The starting design is a nanobody that sits against helices, strands and loops of a bacterial nuclear transport factor 2 family protein.

Target: MESHIKDLEEVRSLIQLYIDGANGDVGKLKQAFHPDARMMGHIGPMETYIPITDFFAMIEKQPGMAGPNYQTYVRSIDLAGDAGVAVLVETDYMGCDFVDYFSVAKVGGRWQITNKTYAHTGGQPPGA

Starting design: EVQLLESGGGLVQPGGSLRLSCAASGFPIDFSMMSWVRQAPGKGPEWVSGIWGRRGKTYYADSVKGRFTISRDNSKNTLYLQMNSLRAEDTAVYYCARTFWFSKRAILLYRGQGTLVTVSS

Predicted starting complex, target first:
């Protein structure tokens, strides 16, 4: 089997760790993300640029952000050598729809998410 | 290790002013959503003001707009809250905090021990 197929399956598994972890399992988030990762994007007019560990702390304090209609779709995984991009579409997270652009890299022999850039594509956060 | 140490609280008359400080260590404050959160006796925590991002965009609760000013000095890794025109209802323990903020709600990620502000005649 070509190592490229194995890499694609590992990155898909990384994205599944994100999906499960973002709903309250910080242990899975820590498995998916490089500890120095950041996230950047907007929730409505609110710009974010924070270390991923602040996202972990938010999830720990307020789990269960996936709504009753939460759905995900992995739109693409594009790898070259030890680096790549994965794109995840999610709906009904914190009352919002997002597209997540993950940078991924093989660091110390293991694929990890190195950054999350996201777009708020629909829905409104609670209390808007 | 992350530490947040508030100071500058005290007793002040209505209409007076105080300046709170928060010395942060273990992380650079311009890389986080930093906030002041207060808790009055017998009430839940209330988000007061925030500053985040490298650009230092500031945000305020409606109850303090025009009276309070949040600022930071990144070279000293210190957050400030200038409180003017103080009212009795501003009496609370004020916490410096790392927060995740959305939709006028702040999720309190880490906080210091707080500093007491008492506004009374």
């Amino acid at each position: 089997m070509e190592s490229h197929i194995k890499d694609l399956e590992e990155v898909r598994s990384l994205i599944q760790l994100y999906i499960d972890g973002a709903n309250g399992d910080v242990g899975k988030l820590k498995q998916a993300f490089h500890p120095d990762a950041r996230m950047m994007g907007h929730i409505g007019p609110m710009e974010t640029y924070i270390p991923i560990t602040d996202f972990f702390a938010m999830i720990e304090k307020q789990p269960g952000m996936a709504g009753p209609n939460y759905q995900t779709y992995v739109r693409s995984i594009d790898l070259a050598g030890d680096a790549g991009v994965a794109v995840l579409v999610e709906t009904d997270y914190m009352g919002c729809d997002f597209v997540d652009y993950f940078s991924v890299a093989k660091v110390g022999g293991r694929w990890q998410i190195t950054n999350k850039t996201y777009a708020h594509t629909g829905g409104q956060p609670p209390g808007a | 290790e992350v530490q947040l140490l508030e100071s500058g609280g005290g007793l002040v008359q209505p209409g007076g002013s105080l300046r709170l400080s928060c010395a942060a260590s273990g992380f650079p404050i311009d890389f986080s959503m930093m906030s002041w959160v207060r808790q009055a006796p017998g009430k839940g925590p209330e988000w007061v003001s925030g500053i985040w991002g490298r650009r230092g965009k500031t945000y305020y609760a409606d109850s303090v707009k025009g009276r309070f000013t949040i600022s930071r000095d990144n070279s000293k890794n210190t957050l400030y809250l200038q409180m003017n025109s103080l009212r009795a209802e501003d009496t609370a323990v004020y916490y410096c905090a790392r927060t995740f903020w959305f939709s006028k709600r702040a999720i309190l990620l880490y906080r210091g021990q707080g500093t007491l502000v008492t506004v009374s005649s």

With each chain numbered sequentially, the binder's CDR1 reaches target Arg38 and Asp54, CDR2 lies along target Met46 to Tyr49, and CDR3 covers target Ile50, Met58 and Met65. Every verdict on binding, like every structure, is computed rather than measured. Each round alters the incumbent, the best design so far, and only improvements carry forward.

Problem: Binder Phe31 rests on target Arg38, Tyr59 on target Met46, and Phe100 on target Ile50 and Met58. What does F31L+Y59D+F100I do?

Solution: The variant is predicted to bind worse, and its placement is uncertain. Removing aromatic rings may cost packing, but no single substitution can be blamed.

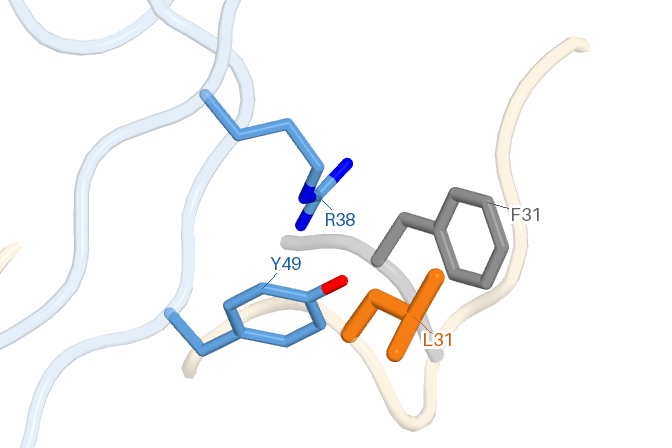
F31L beside target Arg38 and Tyr49, with the old side chain gray, the new orange and target residues blue. These views use one predicted model apiece and draw its polar contacts as dashes; only those that persist from model to model count as bonds in the text.

Problem: Binder Phe31 also makes a backbone hydrogen bond to target Arg38. How does F31E fare?

Solution: It is expected to be a stronger binder and becomes the incumbent. Glu31 keeps that bond and adds a salt bridge to Arg38, so complementary charge probably helps. Binder Phe100 gains target Phe55 and binder Phe102 gains target Ile43, although binder Ser32 loses its hydrogen bond to target Asp54.

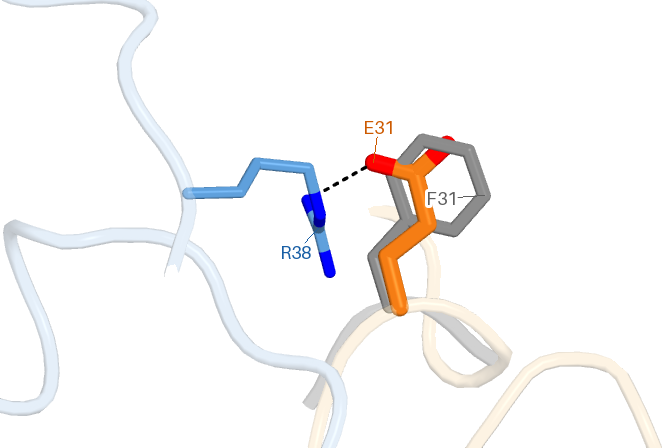
F31E beside target Arg38.

Problem: Binder Ser103 lies against target Pro125. What follows from S103G?

Solution: Predicted binding is about the same, so serine stays. Glycine only grazes Pro125, suggesting that this packing contributes little.

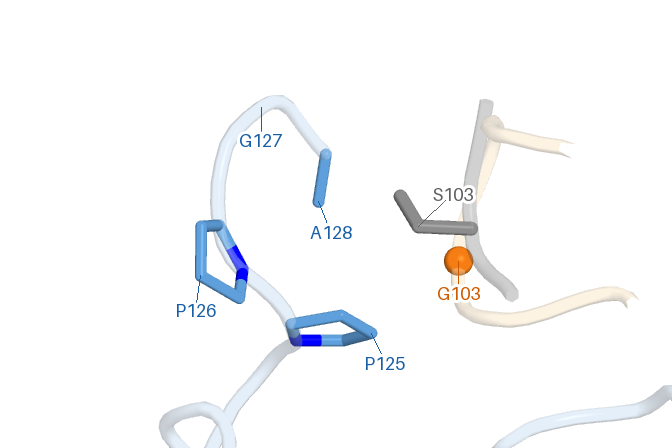
S103G beside target Pro125 through Ala128.

Problem: Binder Tyr59 meets target Met46; Phe100 meets target Ile50, Phe55 and Met58; Ile107 meets target Met58, Lys61 and Gln62. What about Y59F+F100S+I107L?

Solution: This combination is predicted to bind far worse, with no reliable pose. A small, polar serine plausibly suits the hydrophobic patch poorly, though this round cannot separate the substitutions.

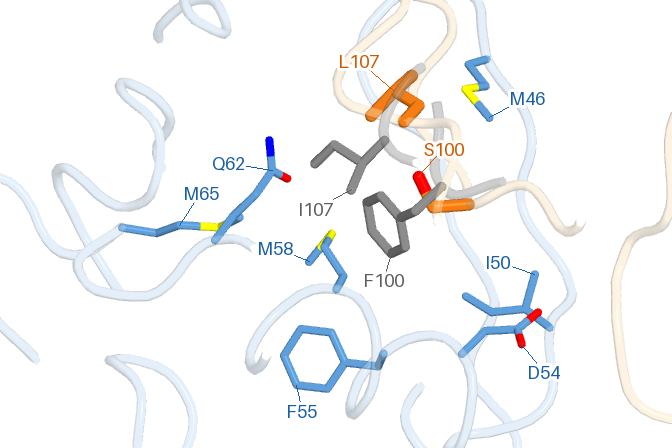
F100S and I107L near target Ile50, Phe55, Met58 and Gln62.

Problem: What does I107L do alone, where isoleucine contacts target Met58, Lys61 and Gln62?

Solution: A weaker binder is expected. Its contacts are uncertain, but these side chains match in size, so the position of the branch may matter.

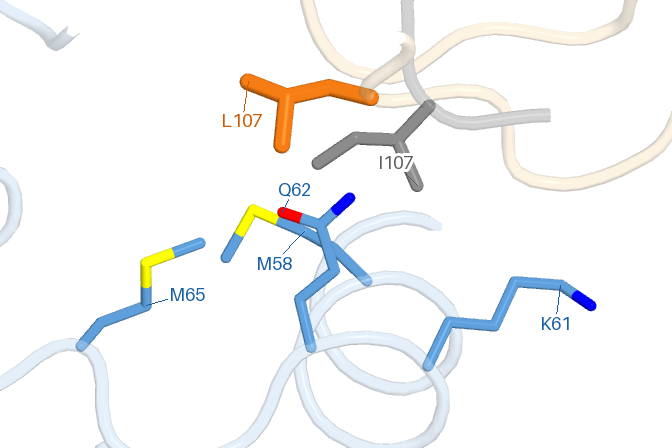
I107L near target Met58, Lys61, Gln62 and Met65.

Problem: Binder Lys104 just brushes target Ala128. Does K104R matter?

Solution: Predicted binding hardly moves, and the incumbent stands. Arginine skims target Gly127 and Ala128, apparently offering little that lysine lacks.

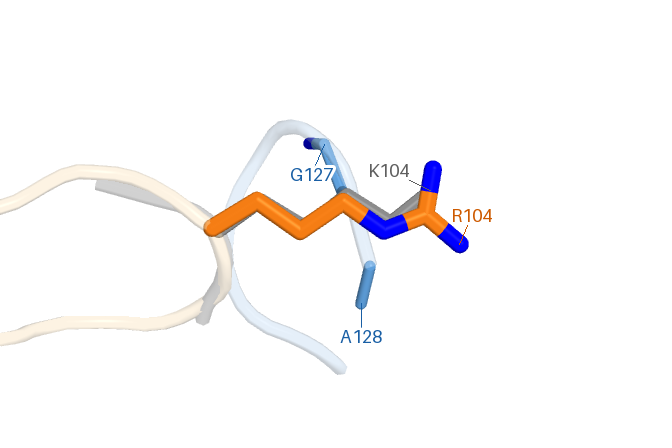
K104R beside target Gly127 and Ala128.

Problem: Binder Leu109 sits against a target helix at Asp54, Ala57 and Met58. What happens with L109W?

Solution: The design is expected to be a far weaker binder and cannot be placed with confidence. Tryptophan is probably too bulky for this spot.

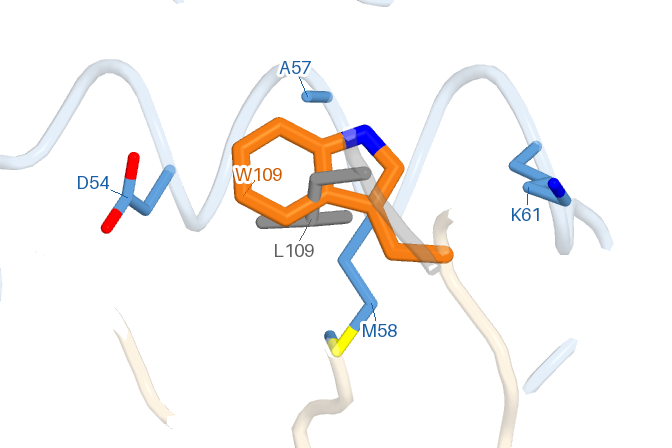
L109W beside target Asp54, Ala57, Met58 and Lys61.

Problem: Binder Tyr59 leans on target Met46. What does Y59F do by itself?

Solution: It is predicted to bind worse. The ring still meets Met46, but binder Phe100 loses target Phe55. The missing hydroxyl may help seat the binder indirectly.

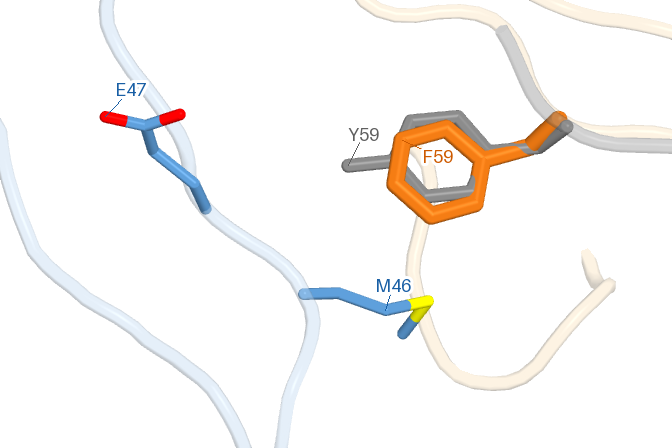
Y59F beside target Met46 and Glu47.

Problem: Binder Trp52 contacts target Met46 and hydrogen-bonds to the backbone of target Glu47. Where does W52S lead?

Solution: The variant is predicted to bind better and takes over. Serine makes little contact, but binder Tyr59 now bonds to the Glu47 backbone, framework Trp47 reaches Met46, and binder Phe100 gains target Met39. Removing bulk seems to let the neighbours settle in.

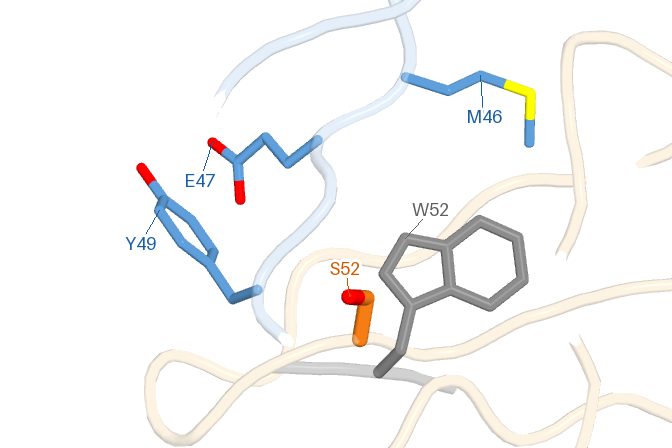
W52S beside target Met46, Glu47 and Tyr49.

Problem: Binder Ser32 lightly touches target Asp54, as binder Arg105 does target Gln62 and Pro126. How does S32D+R105L fare?

Solution: Far worse binding is predicted, and no dependable pose emerges. Repulsion between Asp32 and target Asp54 is plausible, but losing the arginine could also contribute.

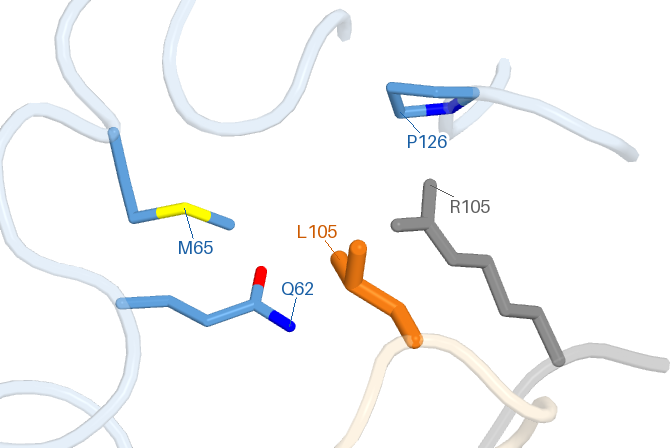
R105L, laid onto the earlier design's pose, near target Gln62, Met65 and Pro126.

Problem: Binder Tyr59 now engages both Met46 and the Glu47 backbone of the target. What about Y59L?

Solution: This is expected to be a weaker binder. Leucine keeps the Met46 contact but cannot make the hydrogen bond, and binder Trp47 loses Met46. As with phenylalanine, the absent hydroxyl is a likely cost.

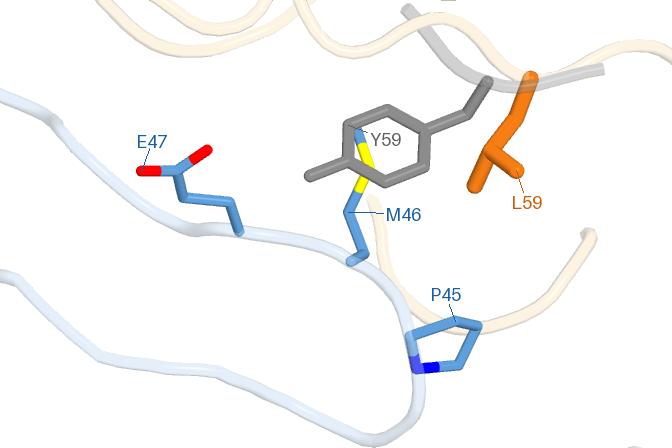
Y59L beside target Pro45, Met46 and Glu47.

Problem: Binder Lys104 now has no consistent partner, and binder Leu108 grazes target Lys61. What comes of K104F+L108V?

Solution: The pair is predicted to bind better, and both substitutions are kept. Phe104 settles on target Pro45, while Val108 remains peripheral. Binder Ser32 and Ser52 gain hydrogen bonds to target Asp54 and Glu47 respectively, though binder Ile107 loses Lys61. An aromatic ring against proline is a plausible benefit, but neither substitution is tested alone.

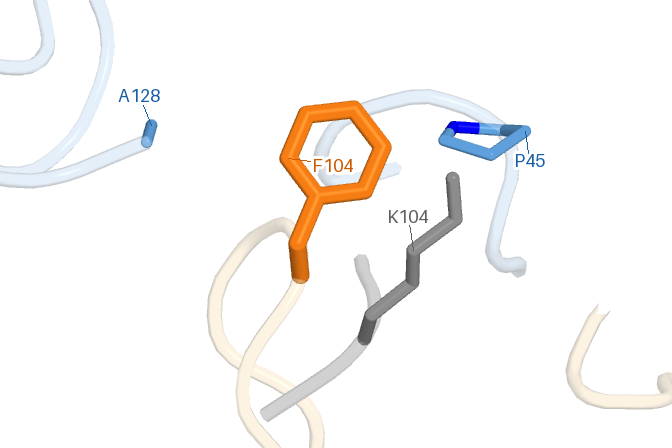
K104F near target Pro45 and Ala128.

Problem: Binder Gly53 and Val108 make glancing contact with target Tyr49 and Lys61 respectively. What does G53R+V108T do?

Solution: A far weaker binder is expected. Arg53 lies on Tyr49 but brings positive charge near target Arg38, while Thr108 still skims Lys61. Binder Ser32 loses its hydrogen bond and binder Phe102 loses target Met65. Repulsion may contribute, although threonine's share is unknown.

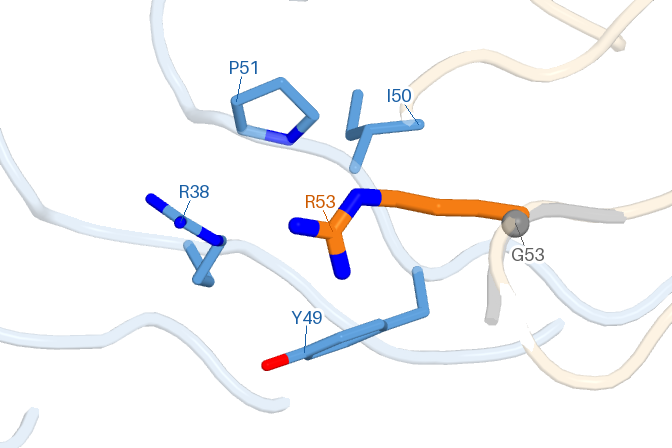
G53R near target Arg38, Tyr49, Ile50 and Pro51.

Problem: Binder Phe100 nestles among target Met39, Ile50, Phe55 and Met58. How does F100W compare?

Solution: It is predicted to bind far worse. Tryptophan meets the same residues, yet binder Ser32 and Ser52 lose their hydrogen bonds to the target. The larger ring may push the other loops out of position.

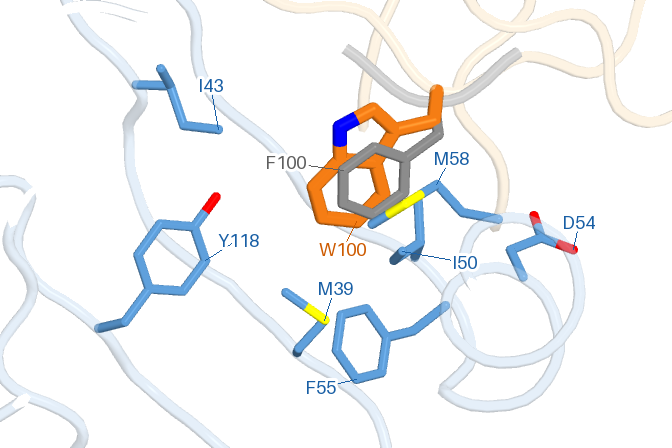
F100W among target Met39, Ile50, Phe55 and Met58.

Problem: Binder Gly53 scarcely reaches target Tyr49. What happens with G53E?

Solution: Worse binding is predicted. Glutamate contacts target Thr48 and Tyr49 and bonds to the latter's backbone, but binder Ser52 loses its hold on target Glu47. With variants of either charge falling behind, a long side chain here may itself disturb the loop.

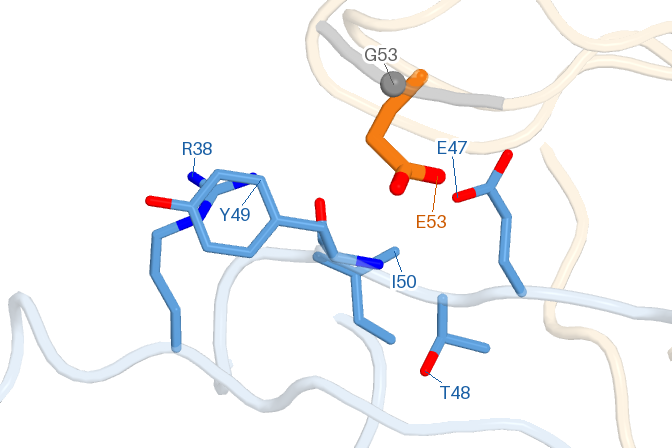
G53E near target Arg38, Glu47, Thr48 and Tyr49.

Problem: Binder Ser32 hydrogen-bonds to target Asp54, Arg55 rests on target Tyr49 and forms a salt bridge with target Glu47, and Trp101 meets target Met46. What follows from S32F+R55G+W101M?

Solution: The result is expected to be a stronger binder and becomes the incumbent. Phe32 lies against target Pro51 and Asp54, Gly55 makes no lasting contact, and Met101 retains Met46. Binder Ser52 loses its packing against Glu47. The new ring contact may outweigh the lost polar bonds, but credit belongs to the set.

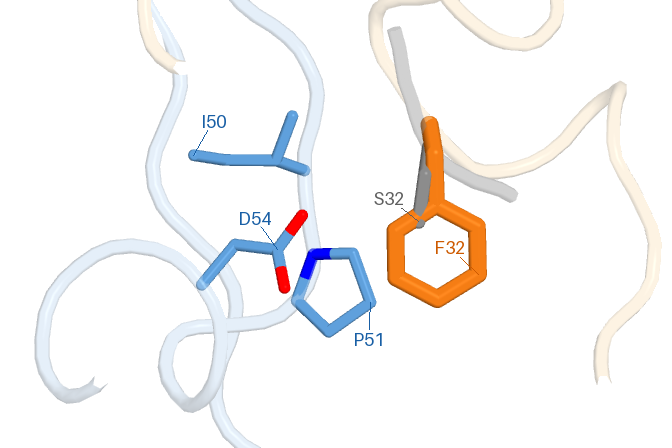
S32F beside target Ile50, Pro51 and Asp54.

Problem: Binder Phe100 still contacts target Met39, Ile50, Phe55 and Met58. What does F100I do alone?

Solution: The variant is predicted to bind worse. Isoleucine keeps Ile50 and Met58 and adds target Asp54, but loses Met39 and Phe55, while contacts shift at binder Met33, Phe102 and Ser103. It probably fills the patch less completely.

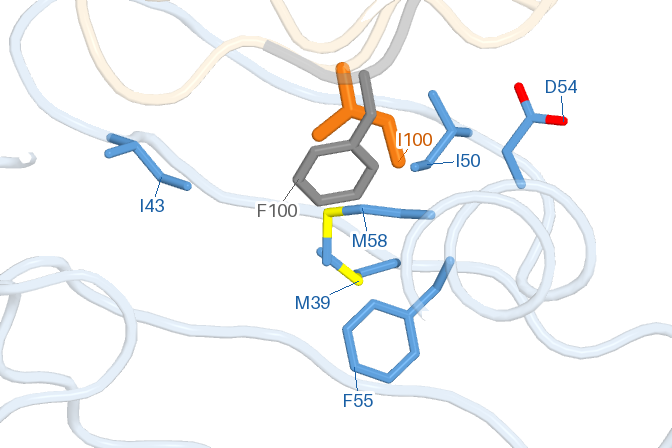
F100I among target Met39, Ile50, Asp54, Phe55 and Met58.

The best design overall carries F31E+S32F+W52S+R55G+W101M+K104F+L108V. It is predicted to bind far better than the start, with a confidently modelled interface.

Final design: EVQLLESGGGLVQPGGSLRLSCAASGFPIDEFMMSWVRQAPGKGPEWVSGISGRGGKTYYADSVKGRFTISRDNSKNTLYLQMNSLRAEDTAVYYCARTFMFSFRAIVLYRGQGTLVTVSS

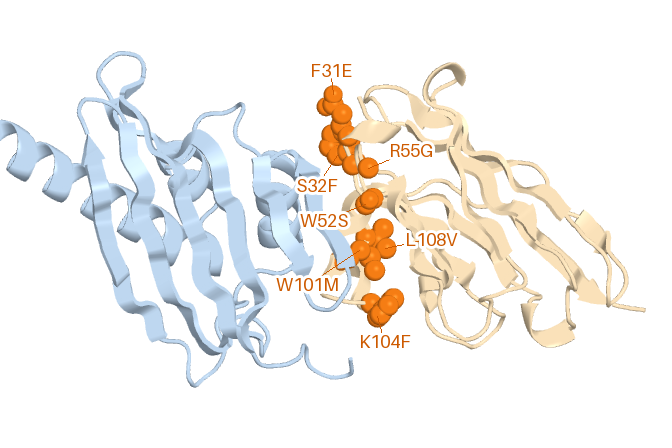
The final complex, with the target pale blue, the binder pale orange and side chains that differ from the start as orange spheres.

The predictions favor a largely hydrophobic CDR3 with closely fitted side chains. Phenylalanine at binder position 100 suits target Met39, Ile50, Phe55 and Met58, while isoleucine at 107 and leucine at 109 suit the surface around target Met58. Binder Phe102 spreads across target Ile43, Met65, Tyr93 and their neighbours, and binder Arg98 pairs with target Asp54, though neither is varied.

Around that core, they favor tyrosine at binder position 59 for target Met46 and the Glu47 backbone, and small residues at binder positions 52 and 53. Glutamate is preferred at 31, facing target Arg38, although only its backbone bond persists in the final model. Phenylalanines at 32 and 104 rest on target prolines, with support only from combined substitutions.

The predictions argue against tryptophan at binder positions 100 or 109, isoleucine at 100, leucine at 107, long charged side chains at 53 and removal of the hydroxyl at 59. More tentatively, they discourage like charges beside target Arg38 and Asp54.